Designing a minibinder for the PB1 domain of sequestosome-1

The chemical problem at this site on the PB1 domain of human sequestosome-1 is that charged and oily groups sit side by side. Its strands display lysine and arginines among tyrosines, isoleucine and alanines, so a binder has to cover nonpolar surface while leaving each charge either a partner or access to water.

Target sequence: SLTVKAYLLGKEDAAREIRRFSFCCSPEPEAEAEAAAGPGPCERLLSRVAALFPALRPGGFQAHYRDEDGDLVAFSSDEELTMAMSYVKDDIFRIYIKEK

Starting binder sequence: SPEEMAKRLMEIIRKKIKPLAKDPKKAKELIEKIEELGFDDNGVVDIAFEVFNKAKKTQSKEQIKRILERMAKRFDAFDKEDIEMLLKNFQ

Structure prediction before any mutation:
Amino acid sequence: SLTVKAYLLGKEDAAREIRRFSFCCSPEPEAEAEAAAGPGPCERLLSRVAALFPALRPGGFQAHYRDEDGDLVAFSSDEELTMAMSYVKDDIFRIYIKEK
Amino acid sequence: SPEEMAKRLMEIIRKKIKPLAKDPKKAKELIEKIEELGFDDNGVVDIAFEVFNKAKKTQSKEQIKRILERMAKRFDAFDKEDIEMLLKNFQ
Repeated sequence: SLTVKAYLLGKEDAAREIRRFSFCCSPEPEAEAEAAAGPGPCERLLSRVAALFPALRPGGFQAHYRDEDGDLVAFSSDEELTMAMSYVKDDIFRIYIKEK
Repeated sequence: SPEEMAKRLMEIIRKKIKPLAKDPKKAKELIEKIEELGFDDNGVVDIAFEVFNKAKKTQSKEQIKRILERMAKRFDAFDKEDIEMLLKNFQ
């Protein structure tokens, strides 16, 4: 599993709230066998984010990662999540949440 | 109860933010109280936000940064990147 730090951004992209949680990108072996059509890792991640921040609703926010240039890049698919995770350092996956 | 002890800690921060910013002994006492009360990782972060929000009304960015850096030194849950994201809201 991986430590995630989610930053809920407000004005000037300053953090309004920070939540730390553990996340497993790969489904559990038995879950994979039982739920071949279940939600992918990105949907699972975003569902966890929505549960952790009282102000957020599913689909009411956009998650971002920070690329090598320091720019926030939106992600919303399993493929884009894979790209976001390539920037993980020190086993901490930092994501930045903007309300829509 | 844990809830009442947390409430007392927040009141101390609210009432004594100026001494916390100016006196290293007071900052150390706060950190020791946080450890004694057994706050989890997200609780430590919430306390840092309370310190920031109360201190920014009367204390300099450098004084606030100093307190937050002491917290980051003691608690793994709170680090330099968290401080940077929090301080963006100072000005």

All structures and outcomes here come from computational prediction, and none has been measured.

The binder is helical and docks mainly through helices 3 and 5. From helix 3, Asp41 and Asp46 pair with target Arg20 and Arg19, respectively. From helix 5, Asp82 pairs with target Lys5, and Met85 lies against target Tyr7 and Tyr96. Each candidate is made from, and compared with, the best design so far, and substitutions are always in the binder.

The first candidate has glutamine in place of Asn42, isoleucine in place of Asp82 and phenylalanine in place of Asn89. Predicted affinity decreases sharply, and no reliable complex emerges. Isoleucine can reproduce neither Asp82's salt bridge to target Lys5 nor its hydrogen bond to target Tyr7. That is a plausible cause, though the other substitutions may contribute.

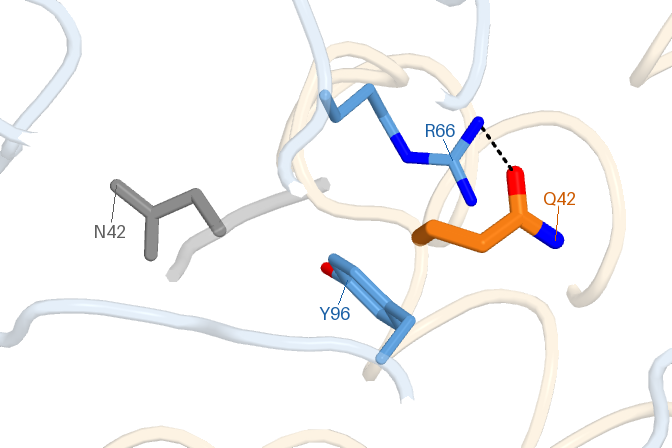
Glutamine (orange) in place of Asn42 (gray), with target Arg66 and Tyr96 (blue) and the old binder overlaid on the new pose. Throughout, dashed lines are the polar contacts of just the one model drawn; the text counts only contacts that most of the models share.

With aspartate in place of Lys18 and valine in place of Phe49, predicted affinity increases greatly. Binder position 18, in helix 1, has no lasting target contact either way. Phe49, in helix 3, spreads across target Ala15 through Ile18, whereas valine meets only Ile18. Binder Val45 gains contact with target Arg20, and binder Ala77 a backbone hydrogen bond to target Lys5, suggesting that the binder settles differently without the ring. Both substitutions are carried forward.

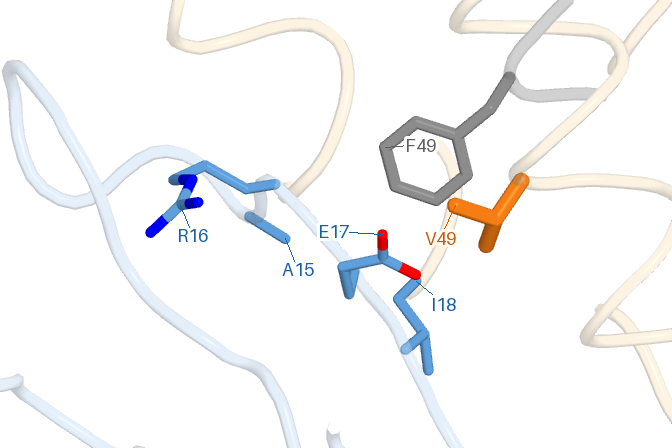
Valine in place of Phe49, with target Ala15, Arg16, Glu17 and Ile18.

Next come phenylalanine in place of Val45, serine in place of Asp46, isoleucine in place of Leu86 and glycine in place of Asn89, and predicted affinity increases. Where Val45 reaches target Ile18 and Arg20, the ring also covers Lys5 and Arg19. Lysine and arginine have hydrocarbon stems that suit an aromatic neighbor, which may outweigh the loss of Asp46's salt bridge. In helix 5, Ile86 stays against target Ile18, and Gly89 only grazes target Ala14. All four are kept.

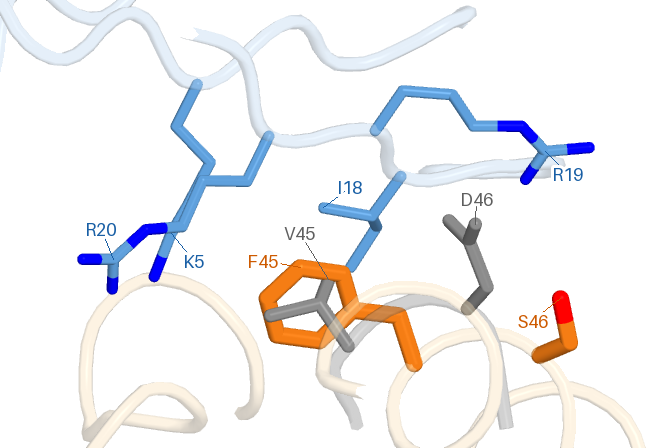
Phenylalanine in place of Val45 and serine in place of Asp46, with target Lys5, Ile18, Arg19 and Arg20.

Tyrosine in place of Asn42, tryptophan in place of Ser46, leucine in place of Met85 and valine in place of Gly89 bring a large decrease in predicted affinity. The binder cannot be placed with confidence. Added bulk beside target Arg19 could be responsible, as could a branched side chain where methionine lies on the target's tyrosines.

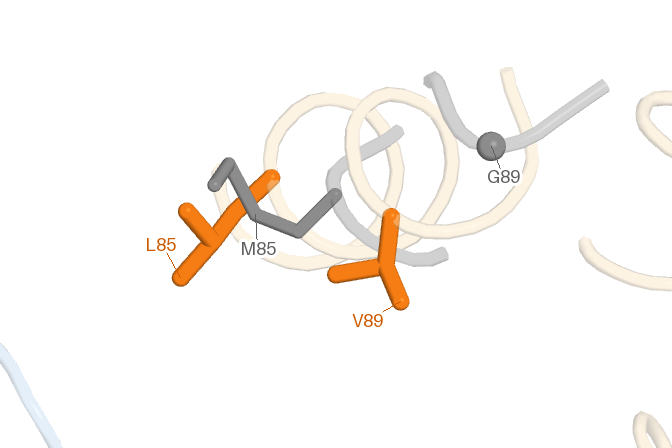
Leucine in place of Met85 and valine in place of Gly89, with the old binder overlaid on the new pose.

Tyrosine in place of Lys88 leaves predicted affinity about the same. This helix 5 lysine rests on target Asp13 and Ala14, close to the like charge of Arg66. Tyrosine removes that apparent repulsion and also reaches target Glu12, but neither seems to matter much. Lys88 stays.

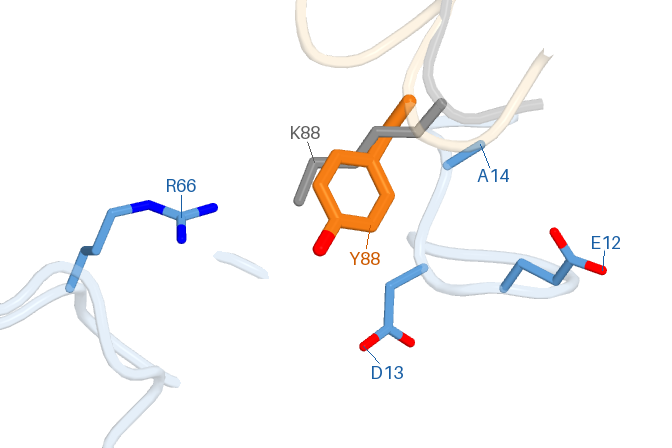
Tyrosine in place of Lys88, with target Glu12, Asp13, Ala14 and Arg66.

Another candidate combines glutamine in place of Asn42, tryptophan in place of Phe45, tyrosine in place of Ala77 and tyrosine in place of Met85. Predicted affinity decreases steeply. Gln42 preserves the old contacts, and both tyrosines add some, but Trp45 has no stable hold on the target, and binder Asp41 loses its salt bridge to target Arg20. The double ring may be too large for the space phenylalanine fills.

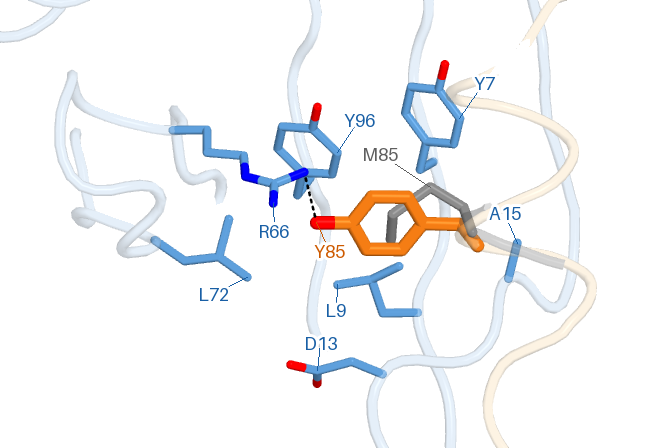
Tyrosine in place of Met85, with target residues including Tyr7, Leu9, Arg66 and Tyr96.

With phenylalanine in place of Met5, predicted affinity is essentially unchanged. Neither side chain engages the target from this helix 1 position, and methionine is retained.

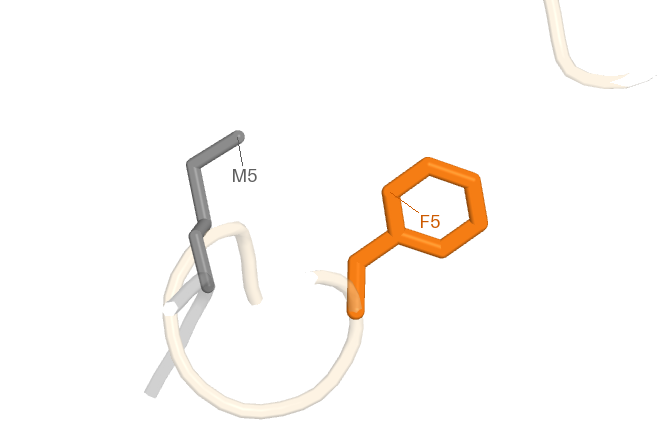
Phenylalanine in place of Met5, with the old binder overlaid on the new pose.

Putting phenylalanine in place of Val49, methionine in place of Ile64 and isoleucine in place of Met85 decreases predicted affinity greatly. Phe49 again spans target Ala15 through Ile18, while binder Phe45 loses target Arg19 and Arg20, so one ring may be shifting the other. Ile85 still meets the target's tyrosines, although its branched shape could also carry a cost. Position 64, in helix 4, remains outside the interface.

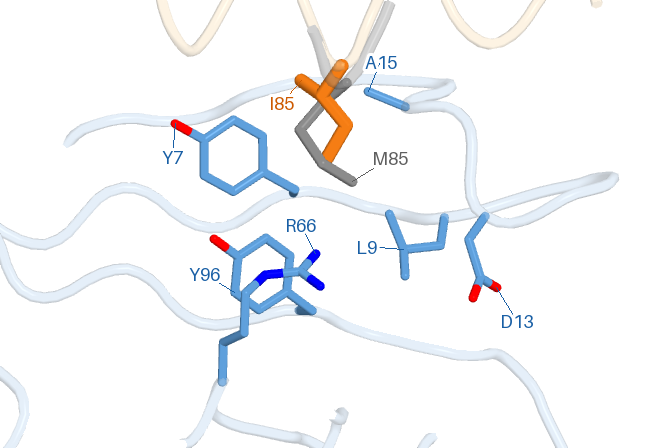
Isoleucine in place of Met85, with target residues including Tyr7, Ala15 and Tyr96.

Glutamate in place of Pro19, glutamate in place of Lys28 and aspartate in place of Glu32 give a slight increase in predicted affinity. These positions in helices 1 and 2 make no persistent target contact, so contacts do not explain it. A more negative binder may suit this positive surface. All three join the best design so far.

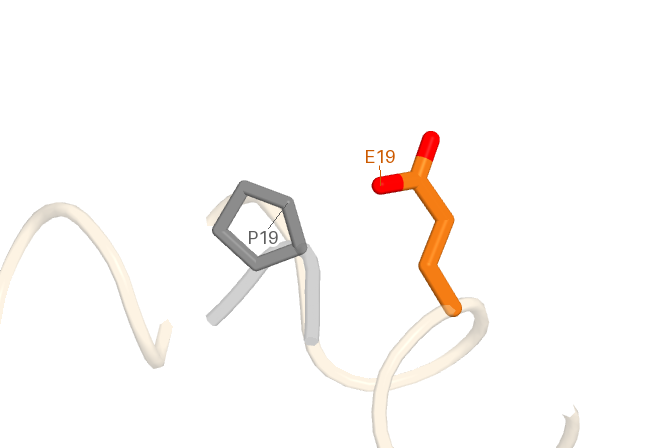
Glutamate in place of Pro19, with the old binder overlaid on the new pose.

With tyrosine in place of Val49, tyrosine in place of Ala77 and isoleucine in place of Lys88, predicted affinity holds roughly level. Tyr49 leans on target Arg16, and Tyr77 reaches target Arg20 from its loop, while Ile88 keeps target Ala14 but lets go of Asp13. Position 49 can evidently accept a ring in this setting, so size alone does not explain the phenylalanine results. None is adopted.

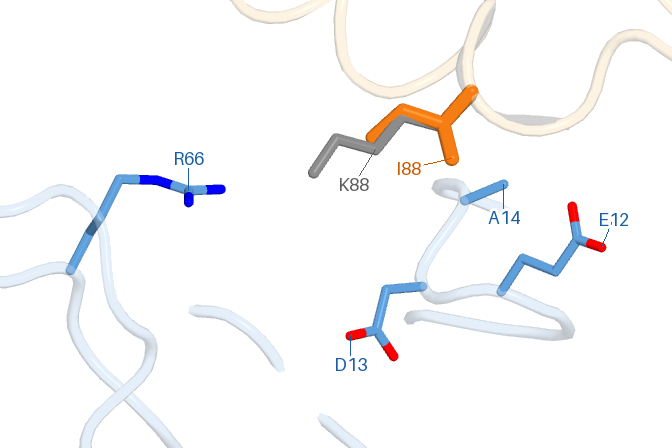
Isoleucine in place of Lys88, with target Glu12, Asp13, Ala14 and Arg66.

Tryptophan in place of Ala77, together with isoleucine in place of Gly89, decreases predicted affinity. The new side chains rest on target Arg20 and Ala14, respectively. However, binder Phe45 loses target Arg19, and binder Asp82 loses both its contact with target Ile18 and a salt bridge to target Arg94. The added bulk seems to disturb the center of the interface.

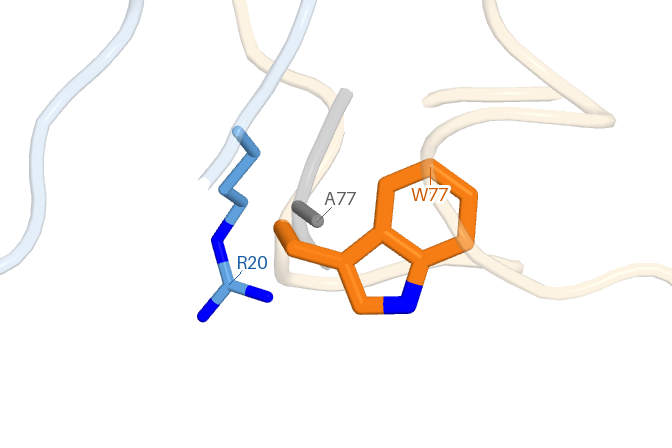
Tryptophan in place of Ala77, with target Arg20.

Proline in place of Asp76 makes little difference to predicted affinity. Neither loop residue holds on to the target. Binder Phe45 loses target Arg19 here too, suggesting that this loss alone costs little. Asp76 remains.

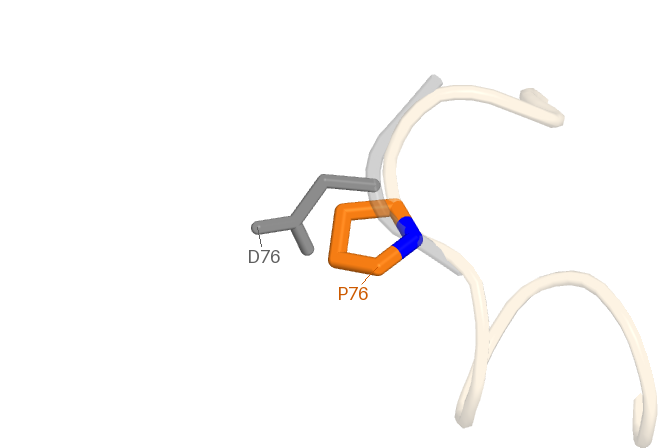
Proline in place of Asp76.

The next candidate carries tryptophan in place of Asp41, methionine in place of Asp82, serine in place of Met85 and isoleucine in place of Gly89. Predicted affinity decreases sharply, with no dependable docking arrangement. The two aspartates are partners for target Arg20, Lys5 and Arg94, and serine is a short, polar replacement for methionine. Charge pairing and nonpolar packing probably suffer together.

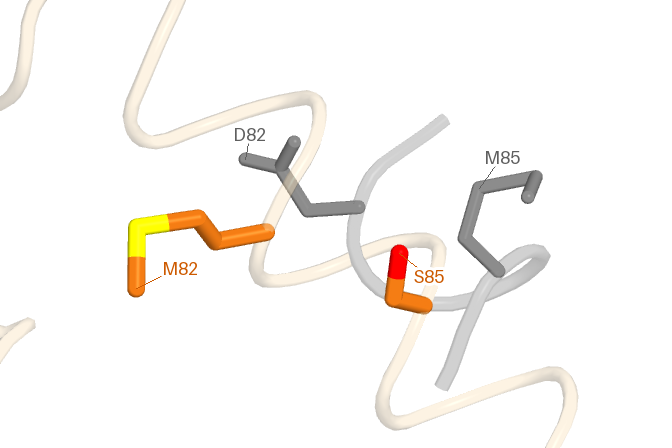
Serine in place of Met85 and methionine in place of Asp82, with the old binder overlaid on the new pose.

With alanine in place of Leu9, predicted affinity increases slightly. This helix 1 position is off the interface, and binder Asp41 merely stops nestling against target Arg20 while keeping its salt bridge. The contacts offer no explanation, but Ala9 is carried forward.

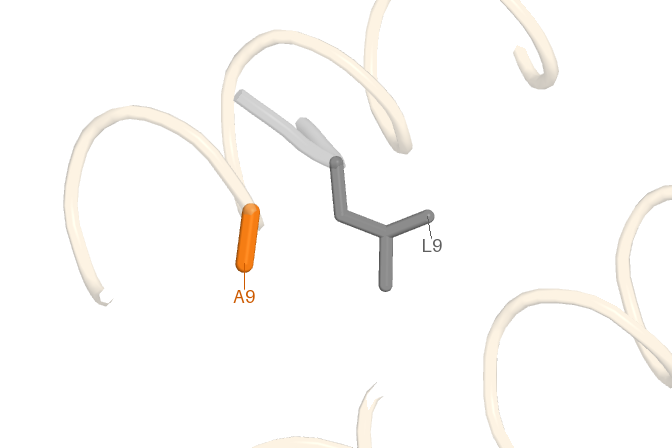
Alanine in place of Leu9, with the old binder overlaid on the new pose.

Lysine in place of Gly38, alanine in place of Phe45, asparagine in place of Thr58 and methionine in place of Ile86 produce a large decrease in predicted affinity. Binder positions 38 and 58 do not engage the target, and Met86 still meets target Ile18. Ala45, however, only brushes that isoleucine and gives up the ring's contacts with target Lys5, Arg19 and Arg20. It is the likeliest cause, though it is not tested alone.

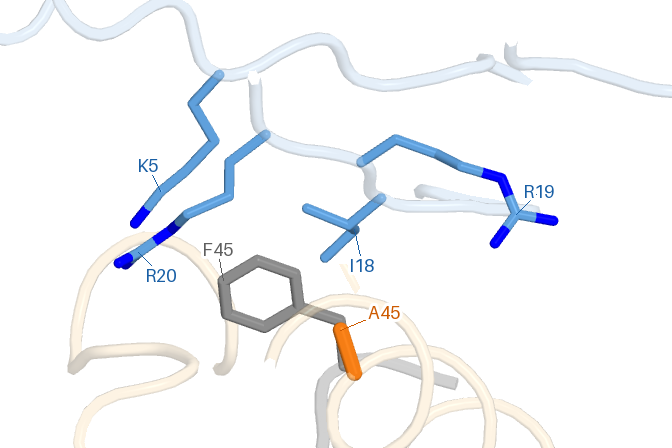
Alanine in place of Phe45, with target Lys5, Ile18, Arg19 and Arg20.

For tyrosine in place of Val49 with tryptophan in place of Ala77, predicted affinity scarcely moves. Tyr49 meets target Arg16 as valine does, Trp77 adds target Arg20, and binder Phase45 loses target Lys5. Neither substitution is kept. Since Trp77 is tolerated here, its earlier pairing may have suffered more from Ile89.

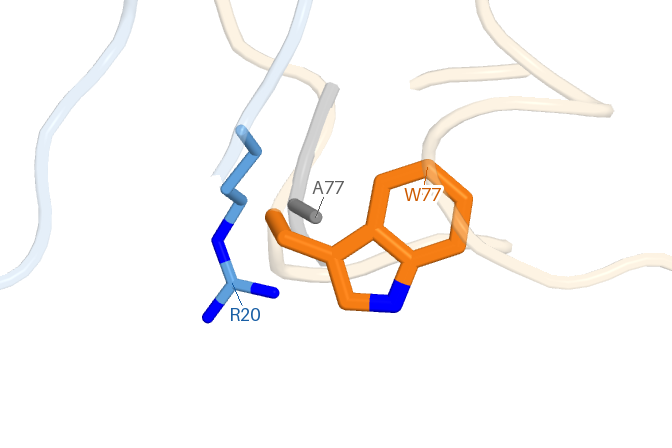
Tryptophan in place of Ala77, with target Arg20.

Phenylalanine in place of Leu68 and serine in place of Lys80 leave predicted affinity much as it is. These positions in helices 4 and 5 lack steady contact with the target before and after, and the best design so far stands.

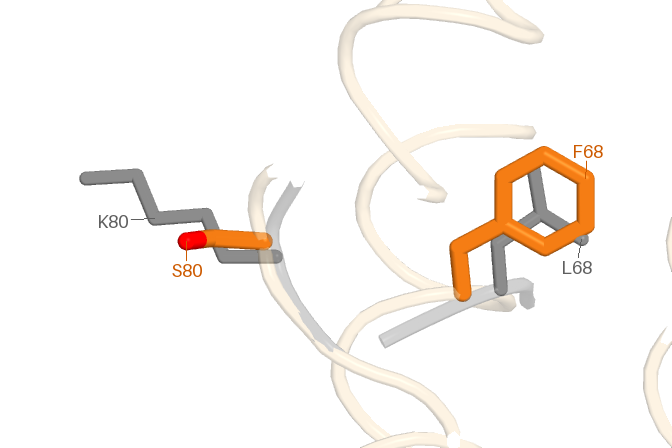
Phenylalanine in place of Leu68 and serine in place of Lys80.

With glutamate in place of Asn42, threonine in place of Met85 and methionine in place of Lys88, predicted affinity decreases. Glu42 and Met88 retain their predecessors' packing. The shorter Thr85 keeps the backbone hydrogen bond with target Ala15 but no longer reaches target Tyr96, and binder Phase45 slips off target Arg20. Either loss could contribute.

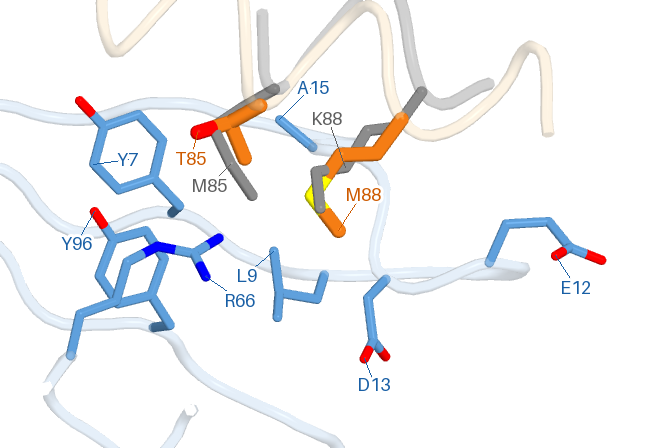
Threonine in place of Met85 and methionine in place of Lys88, with target residues including Tyr7, Asp13, Ala15 and Tyr96.

Tryptophan in place of Asn42, glutamine in place of Ala77, leucine in place of Met85 and tryptophan in place of Ile86 decrease predicted affinity greatly. The modelled complex is too uncertain to read contacts from. Asn42 and Ile86 already sit against target Arg19 and Ile18, respectively, so crowding by the tryptophans is a reasonable guess.

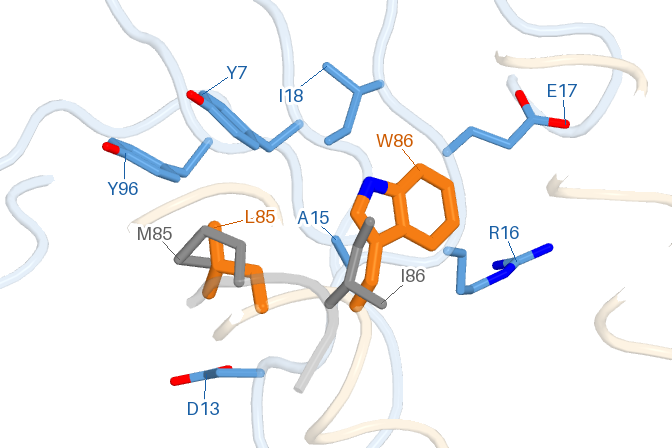
Leucine in place of Met85 and tryptophan in place of Ile86, with target residues including Tyr7, Ile18 and Tyr96 and the old binder overlaid on the new pose.

The best design overall is the candidate that introduces Ala9. It also carries Asp18, Glu19, Glu28, Asp32, Phe45, Ser46, Val49, Ile86 and Gly89. Its interface is confidently modelled, and its predicted affinity is far above that of the start.

Final sequence: SPEEMAKRAMEIIRKKIDELAKDPKKAEELIDKIEELGFDDNGVFSIAVEVFNKAKKTQSKEQIKRILERMAKRFDAFDKEDIEMILKGFQ

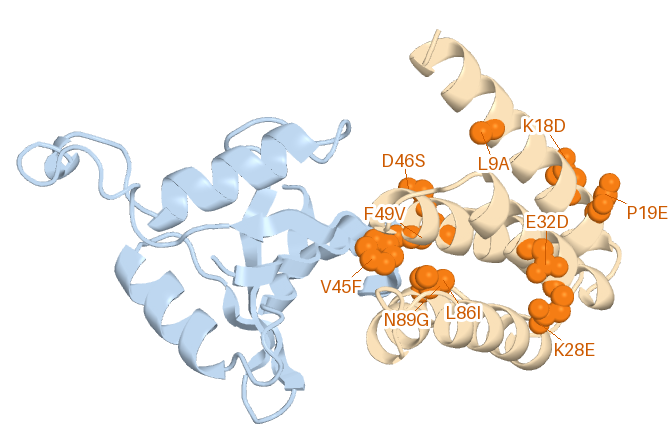
The final complex, with the target pale blue, the binder pale orange and side chains that differ from the start as orange spheres.

For this target, the predictions favor well-fitted nonpolar side chains with acidic partners around them. At binder position 45, phenylalanine covers target Ile18 and the neighboring Lys5, Arg19 and Arg20, supported by binder Ile86 on target Ile18. At position 85, flexible, unbranched methionine spans target Tyr7 and Tyr96. Every candidate that replaces it has lower predicted affinity, though always with other substitutions present. The same holds for binder Asn42, which hydrogen bonds to the backbone of target Arg20.

The favored design also pairs the target's positive charges: binder Asp41 with target Arg20, binder Asp79 with target Lys5 and Arg94, binder Glu81 with target Arg66, and binder Asp82 with target Lys5. Binder positions 77 and 88 are more permissive, and position 49 accommodates valine or tyrosine.

The predictions argue against giving up Asp41 or Asp82, and against alanine or tryptophan at 45, phenylalanine at 49, large rings at 42 and bulky nonpolar residues at 89, although each warning rests on combined substitutions. They favor preserving the central fit over adding contacts around its edge.